A protein surface that mixes exposed hydrocarbon with charged and amide groups poses a chemical problem: a binder has to cover the nonpolar patches without leaving their polar neighbours short of partners. One such surface, largely helical, lay on the target studied here, a GIY-YIG domain-containing protein from Pseudomonadota. All structures and binding outcomes described here were computed, and none was measured.

The target sequence was: MPADRTWWLYLIECRGGGIYTGIALDVEKRYQQHVTGKGARYTRMNPPVRLLARRAYPDHRSAAQAERQIKQLAPLEKRQLAIALHNHG

The starting binder was a nanobody of 118 residues: EVQLVESGGGLVQPGGSLRLSCAASGFTLRIYTMSWVRQAPGKGLEWIGRIDLGGNTDYNPSLKSLVTISRDNSKNTLYLQMNSLRAEDTATYYCARALIGDREPDYWGQGTTVTVSS

Here is the predicted structure of the unmutated complex.
């Protein structure tokens, strides 16, 4: 099995202005799951508006660590980060 | 415009302590990985340490007991506390920012010079 599967961190703007943070191997597939209500409770209650940003990580551990750090941010800080990641993408 | 401005450098006696500041403007310091790096005269860059978005720090093992990195998000400012300074700590000290997960900084400050001399 491949040892170096790329994991992606992604940020979704949701109705109501909140930012959902997640990680996935296939961001497009995961985003569509959120759009169709098959993703997470948060994105079912606050439907996705757009995918704001994505960023590659070399493995699951590094993506999960980034996700954990981002989830500690205040809402305004999450939006600022999404903008910064989008501009670099 | 993005700026990182280091300050607090100067002349200090061996065994002394010094706190450097790195004032950030044009961006929110909290959302980047911030690091300190130094360059002694005629030498290459030496990584000192970093602080991640959650406030966790990681240091160069050879400097770990002598330095502490912290930040004050309300002032958008990064700090480097240095103790038990020696002549070999004479260097220009830079702060730098990187996007979460990146190895390479995308912006550097101009540096502040610390001279440790009797």
């Amino acid at each position: 099995m491949p040892a170096d599967r790329t994991w992606w961190l992604y940020l979704i703007e949701c109705r109501g202005g909140g930012i959902y943070t997640g990680i996935a191997l296939d961001v497009e597939k995961r985003y569509q799951q959120h759009v169709t209500g098959k993703g997470a409770r948060y994105t079912r209650m606050n439907p996705p508006v757009r995918l704001l940003a994505r960023r590659a990580y070399p493995d699951h551990r590094s993506a999960a660590q980034a996700e954990r750090q981002i989830k500690q941010l205040a809402p305004l800080e999450k939006r600022q980060l999404a903008i910064a990641l989008h501009n670099h993408g | 415009e993005v700026q990182l401005v280091e300050s607090g450098g100067g002349l200090v006696q061996p065994g002394g302590s010094l706190r450097l500041s790195c004032a950030a403007s044009g961006f929110t310091l909290r959302i980047y990985t911030m690091s300190w790096v130094r360059q002694a005269p005629g030498k290459g860059l030496e990584w000192i340490g970093r602080i991640d978005l959650g406030g966790n720090t990681d240091y160069n093992p050879s400097l770990k007991s002598l330095v502490t990195i912290s930040r004050d998000n309300s002032k958008n400012t990064l700090y480097l506390q240095m103790n038990s300074l020696r002549a070999e700590d004479t260097a220009t000290y830079y702060c730098a920012r990187a996007l979460i997960g990146d190895r390479e900084p995308d912006y550097w400050g101009q540096g502040t010079t610390v001279t440790v001399s009797s």

Residues were numbered sequentially along each chain, without an antibody numbering scheme. Of the nanobody's binding loops, CDR1 initially lay against the target's Glu77, Gln80 and Leu81, CDR2 met its Gln69 and Leu73, and CDR3 reached its Arg55, Tyr57 and His88. A script made each candidate by swapping residues in the running best, and a higher rank meant better predicted binding.

The first candidate, with threonine in place of Ile31 in CDR1, ranked far lower than the starting design. Isoleucine had rested against the target's Glu77, Gln80 and Leu81, whereas the variant could not be placed reliably. The smaller, more polar threonine probably covered that patch poorly.

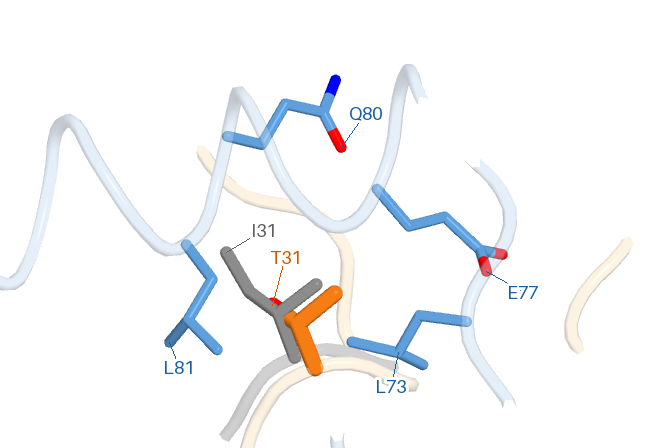
Threonine (orange) in place of Ile31 (gray), with the target's Leu73, Glu77, Gln80 and Leu81 (blue). Here and below, any dashes link polar atoms that lie close in one sampled model; a bond that most other predictions lack is treated as absent in the text.

Tyrosine in place of Arg30, also in CDR1, ranked far lower. Arginine had formed a salt bridge with the target's Glu77 and a hydrogen bond to its Gln72 backbone. A neutral ring cannot preserve the charge pair, which may explain why no convincing binding mode emerged.

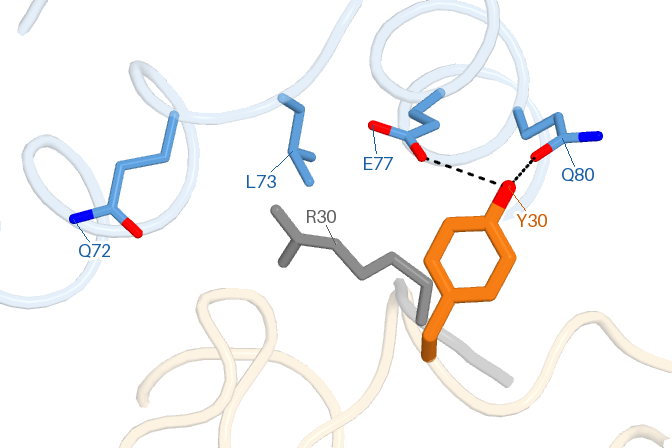
Tyrosine in place of Arg30, near the target's Gln72, Leu73, Glu77 and Gln80.

A candidate combining glycine in place of Leu53 in CDR2 with alanine in place of Leu99 and lysine in place of Gly101 in CDR3 ranked far lower. Binder Leu53 had touched the target's Leu73, and Leu99 the target's Arg55 and His88. Trimming both plausibly cost nonpolar contact, but the complex was uncertain and no single swap could be blamed.

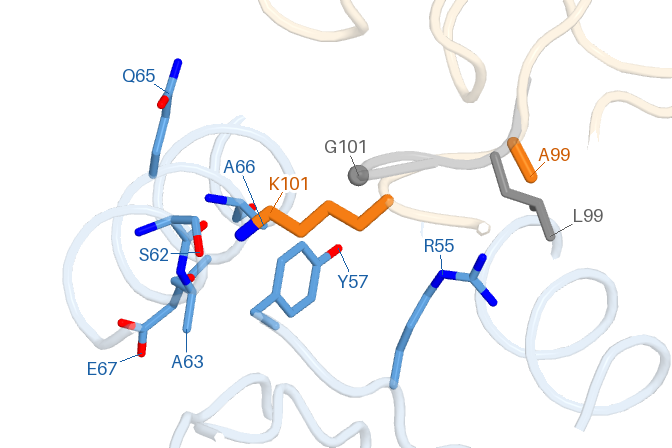
Alanine in place of Leu99 and lysine in place of Gly101, overlaid on the earlier pose near the target's Arg55, Tyr57 and Ala66.

With isoleucine in place of Tyr32 in CDR1, the design ranked far lower. Tyrosine had only grazed the target's Ala84, so its contacts did not explain why the variant lacked a dependable placement.

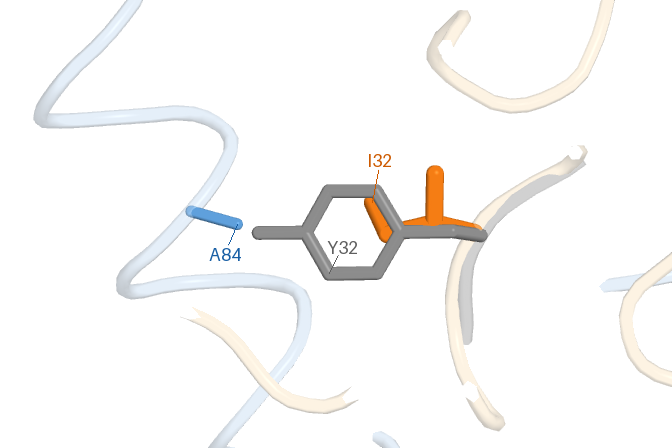
Isoleucine in place of Tyr32, beside the target's Ala84.

Arginine in place of Ile31, aspartate in place of Leu99 and glycine in place of Ile100 together ranked far lower. Each removed a nonpolar side chain from the interface, with binder Ile100 having lain against the target's Ala66, Gln69 and Ile70. The combined loss may be why the binder's position was left unresolved.

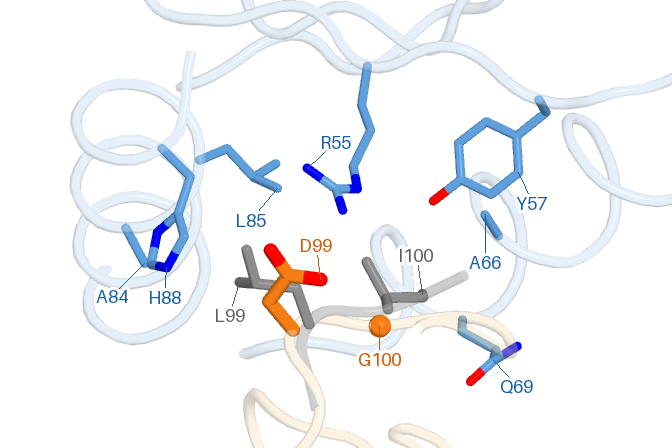
Glycine in place of Ile100 and aspartate in place of Leu99, overlaid on the earlier pose near the target's Arg55, Ala66 and His88.

Glutamate in place of Ile100 in CDR3 ranked about level with the starting design, which remained the running best. It exchanged isoleucine's packing for hydrogen bonds with the target's Arg55 and Tyr57. Elsewhere, binder Asp52 gained a hydrogen bond to the target's Gln69 while binder Arg30 lost its bond to the target's Gln72, so gains and losses apparently balanced.

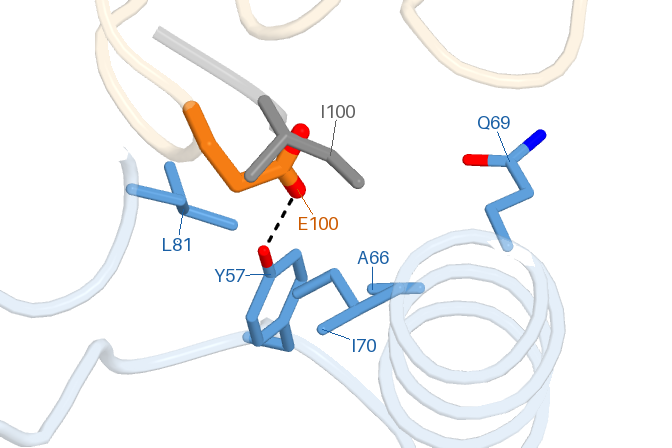
Glutamate in place of Ile100, among the target's Tyr57, Ala66, Gln69 and Ile70.

Proline in place of Ile100 ranked higher and became the running best. It kept a backbone hydrogen bond to the target's Tyr57 and still touched its Ala66 and Ile70. Binder Leu53 and Leu99 newly reached the target's Ile70 and Leu85, respectively, although hydrogen bonds to its Gln69 and Gln80 disappeared. The compact ring may have let neighbouring side chains settle closer.

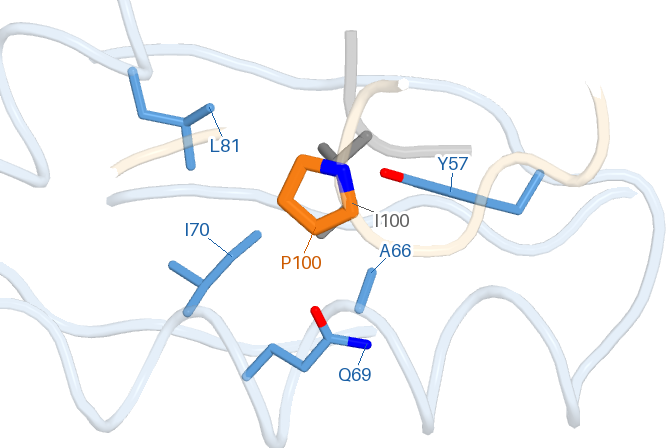
Proline in place of Ile100, among the target's Tyr57, Ala66, Gln69 and Ile70.

On that background, isoleucine in place of Asp102 in CDR3 ranked higher and was carried forward. A salt bridge to the target's Arg55 gave way to packing against its Tyr57 and Pro58, and binder Thr28 regained its hydrogen bond to the target's Gln80. Covering those rings was apparently worth more than the charge pair.

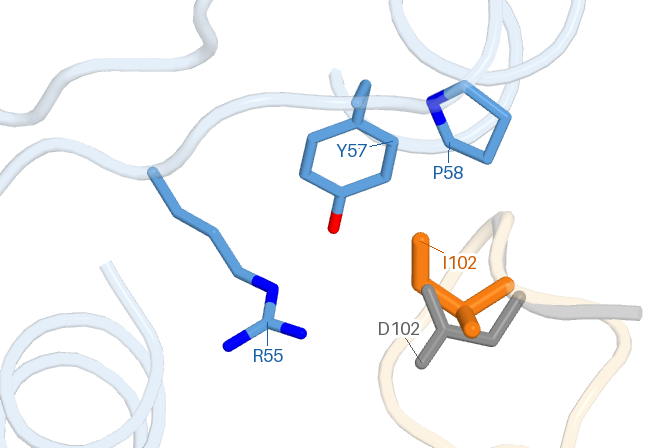
Isoleucine in place of Asp102, with the target's Arg55, Tyr57 and Pro58.

The next candidate carried proline in place of Thr28, asparagine in place of Arg30 and histidine in place of Ile31, and ranked far lower. The original CDR1 residues had supplied the hydrogen bond to the target's Gln80, the salt bridge to its Glu77 and cover for its Leu73 and Leu81. No trustworthy complex emerged, and the swaps' effects could not be separated.

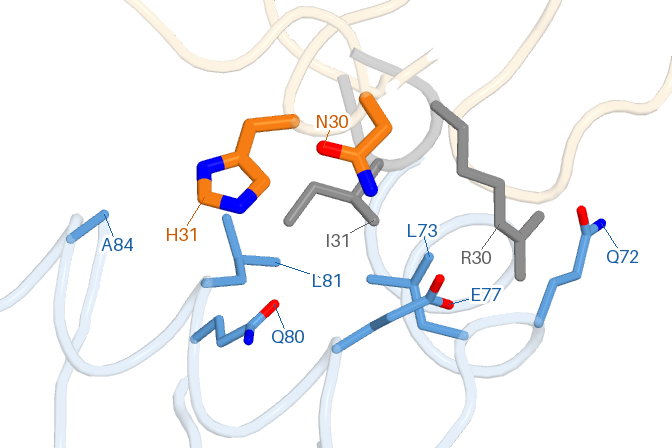
Histidine in place of Ile31 and asparagine in place of Arg30, near the target's Leu73, Glu77, Gln80 and Leu81.

Phenylalanine in place of both Tyr32 and Leu99, with serine in place of Pro100, ranked higher, and all were kept in the running best. Binder Phe99 retained leucine's contacts with the target's Arg55, Ala84 and Leu85 and added its Leu81 and His88. Binder Ser100 left the target's Ile70 but hydrogen-bonded to its Gln69, while binder Phe32 touched only the target's Ala84. Broader packing and the new bond may both have helped, though neither was isolated here.

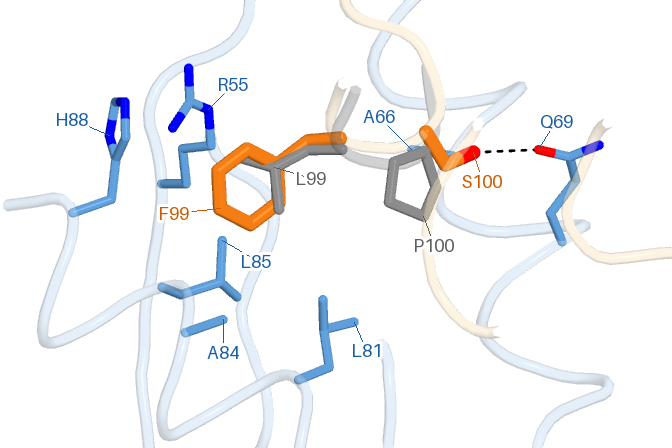
Phenylalanine in place of Leu99 and serine in place of Pro100, with the target's Arg55, Gln69, Leu81, Leu85 and His88.

Glutamine in place of Gly101 ranked far lower. Glycine had brushed the target's Tyr57, Ser62, Gln65 and Ala66, whereas glutamine made no lasting contact. CDR3 may have lacked room for a side chain here, or needed a backbone shape that glycine adopts easily.

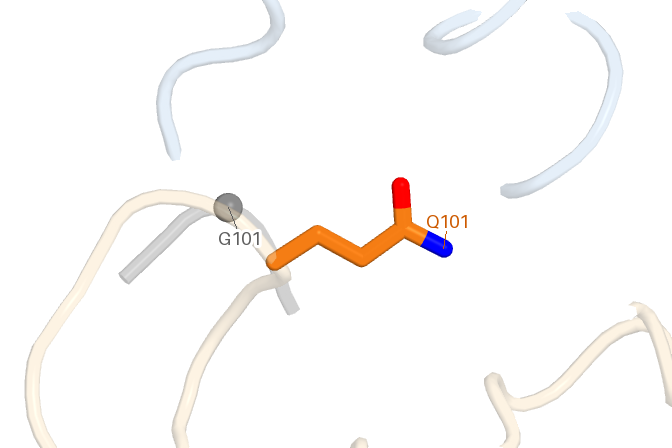
Glutamine in place of Gly101, with the old binder overlaid on the new pose and no target residue near enough to draw.

Putting alanine in place of Leu53 gave a candidate that ranked far lower. Leucine had lain against the target's Gln69 and Leu73, but the methyl group scarcely reached the former, and binder Ile102 lost contact with the target's Pro58. This CDR2 position seemed to need leucine's reach.

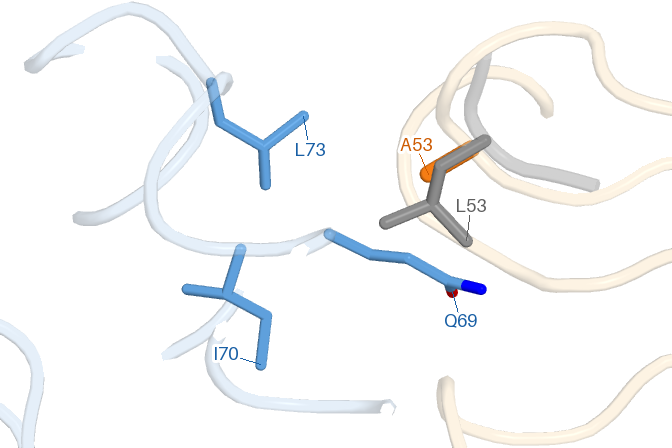
Alanine in place of Leu53, near the target's Gln69, Ile70 and Leu73.

Lysine in place of Asp106 in CDR3 ranked far lower. Aspartate had sat against the target's His88, and the variant had no well-defined placement. Either the reversed charge or the greater length could have been responsible.

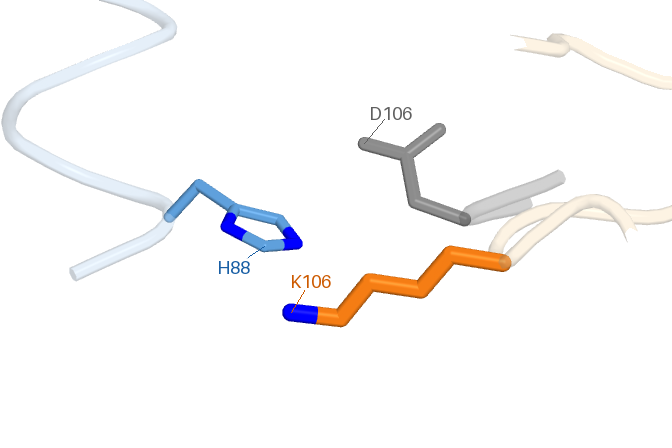
Lysine in place of Asp106, overlaid on the earlier pose beside the target's His88.

With threonine in place of Phe99, the candidate ranked far lower. The ring had spanned the target's Arg55, Leu81, Ala84, Leu85 and His88. A short polar side chain presumably could not fill that space, and the binder was no longer docked with confidence.

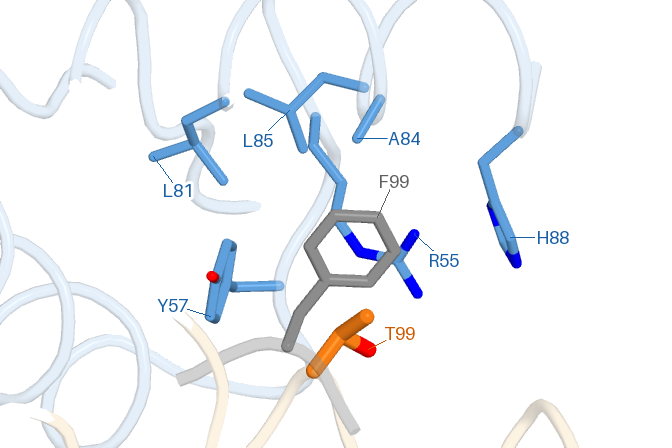
Threonine in place of Phe99, overlaid on the earlier pose among the target's Arg55, Leu81, Ala84, Leu85 and His88.

Phenylalanine in place of Ser100 ranked far lower. It kept the backbone bond to the target's Tyr57 and lay against its Gln65, Ala66 and Gln69, but that last residue lost its hydrogen bonds with the binder's serine and Asp52. The added packing apparently did not repay the loss.

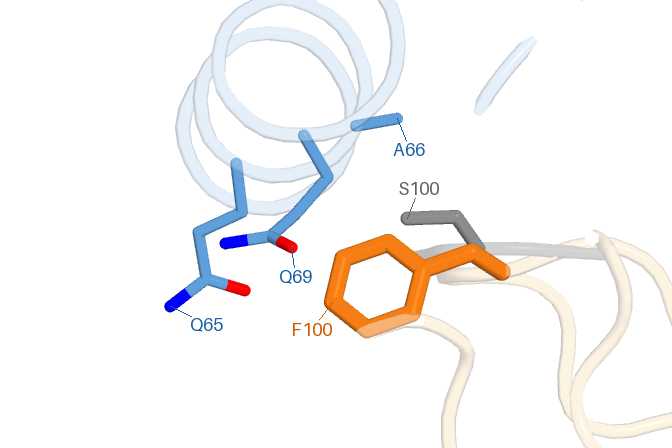
Phenylalanine in place of Ser100, with the target's Gln65, Ala66 and Gln69.

A candidate bearing histidine in place of Phe99 ranked far lower. Histidine still met the target's Arg55 and Leu85 but missed its Leu81, Ala84 and His88. This suggested that phenylalanine's size and nonpolar character mattered beyond simply having an aromatic ring.

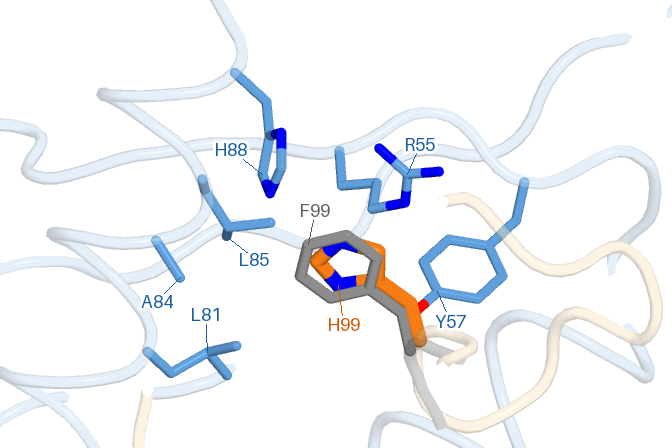
Histidine in place of Phe99, among the target's Arg55, Leu81, Ala84, Leu85 and His88.

Isoleucine in place of Ser100, a return to the starting residue, ranked lower. Contact with the target's Ile70 came back, but its Gln69 again lost the bonds with the binder's serine and Asp52. In this setting, polar pairing seemed more useful than extra hydrocarbon.

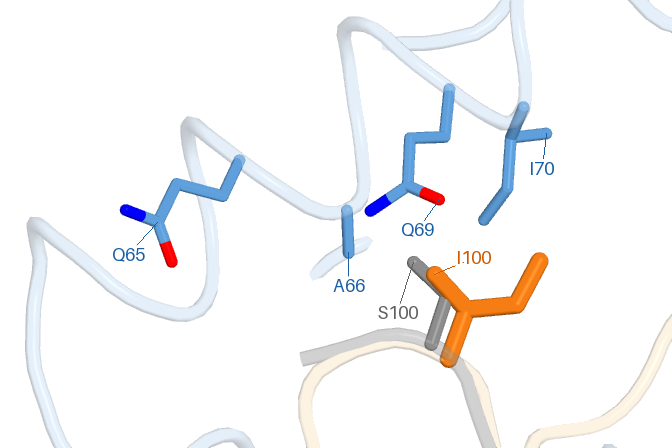
Isoleucine in place of Ser100, with the target's Gln65, Ala66, Gln69 and Ile70.

Methionine in place of Ser100 ranked far lower. It touched the target's Gln69 and Ile70 but forfeited the same hydrogen bonds, and binder Ile102 slipped off the target's Pro58. The long nonpolar chain may have disturbed the seating of CDR3.

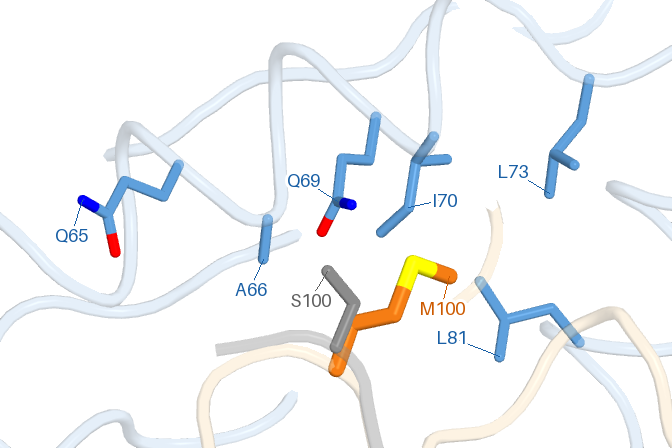
Methionine in place of Ser100, near the target's Ala66, Gln69, Ile70 and Leu73.

The overall best design carried phenylalanine in place of Tyr32 and Leu99, serine in place of Ile100 and isoleucine in place of Asp102. It ranked far higher than the start, and its interface was predicted with confidence.

Its sequence was: EVQLVESGGGLVQPGGSLRLSCAASGFTLRIFTMSWVRQAPGKGLEWIGRIDLGGNTDYNPSLKSLVTISRDNSKNTLYLQMNSLRAEDTATYYCARAFSGIREPDYWGQGTTVTVSS

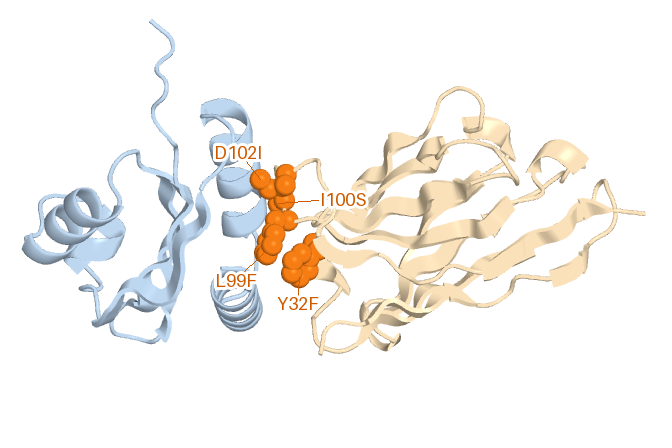
The whole final complex, with the target pale blue, the binder pale orange and the side chains that differ from the start as orange spheres.

Taken together, the predictions favoured a CDR3 with a large nonpolar ring at position 99, spanning the target's Arg55 and the helical patch around its Leu81 and Leu85, and a nonpolar side chain at 102 against the target's Tyr57 and Pro58. At binder position 100 they preferred compact residues, with proline and serine each outranking isoleucine and serine bonding to the target's Gln69, while glutamate made little difference. In the other loops they favoured keeping Arg30 opposite the target's Glu77, and Ile31 and Leu53 over the patch around the target's Leu73, with binder Thr28 and Asp52 offering hydrogen bonds to target glutamines. They disfavoured shrinking the binder's nonpolar anchors or making them polar, and placing bulky nonpolar residues at 100, glutamine at the glycine of 101, isoleucine at the aromatic position 32 or lysine at the acidic position 106.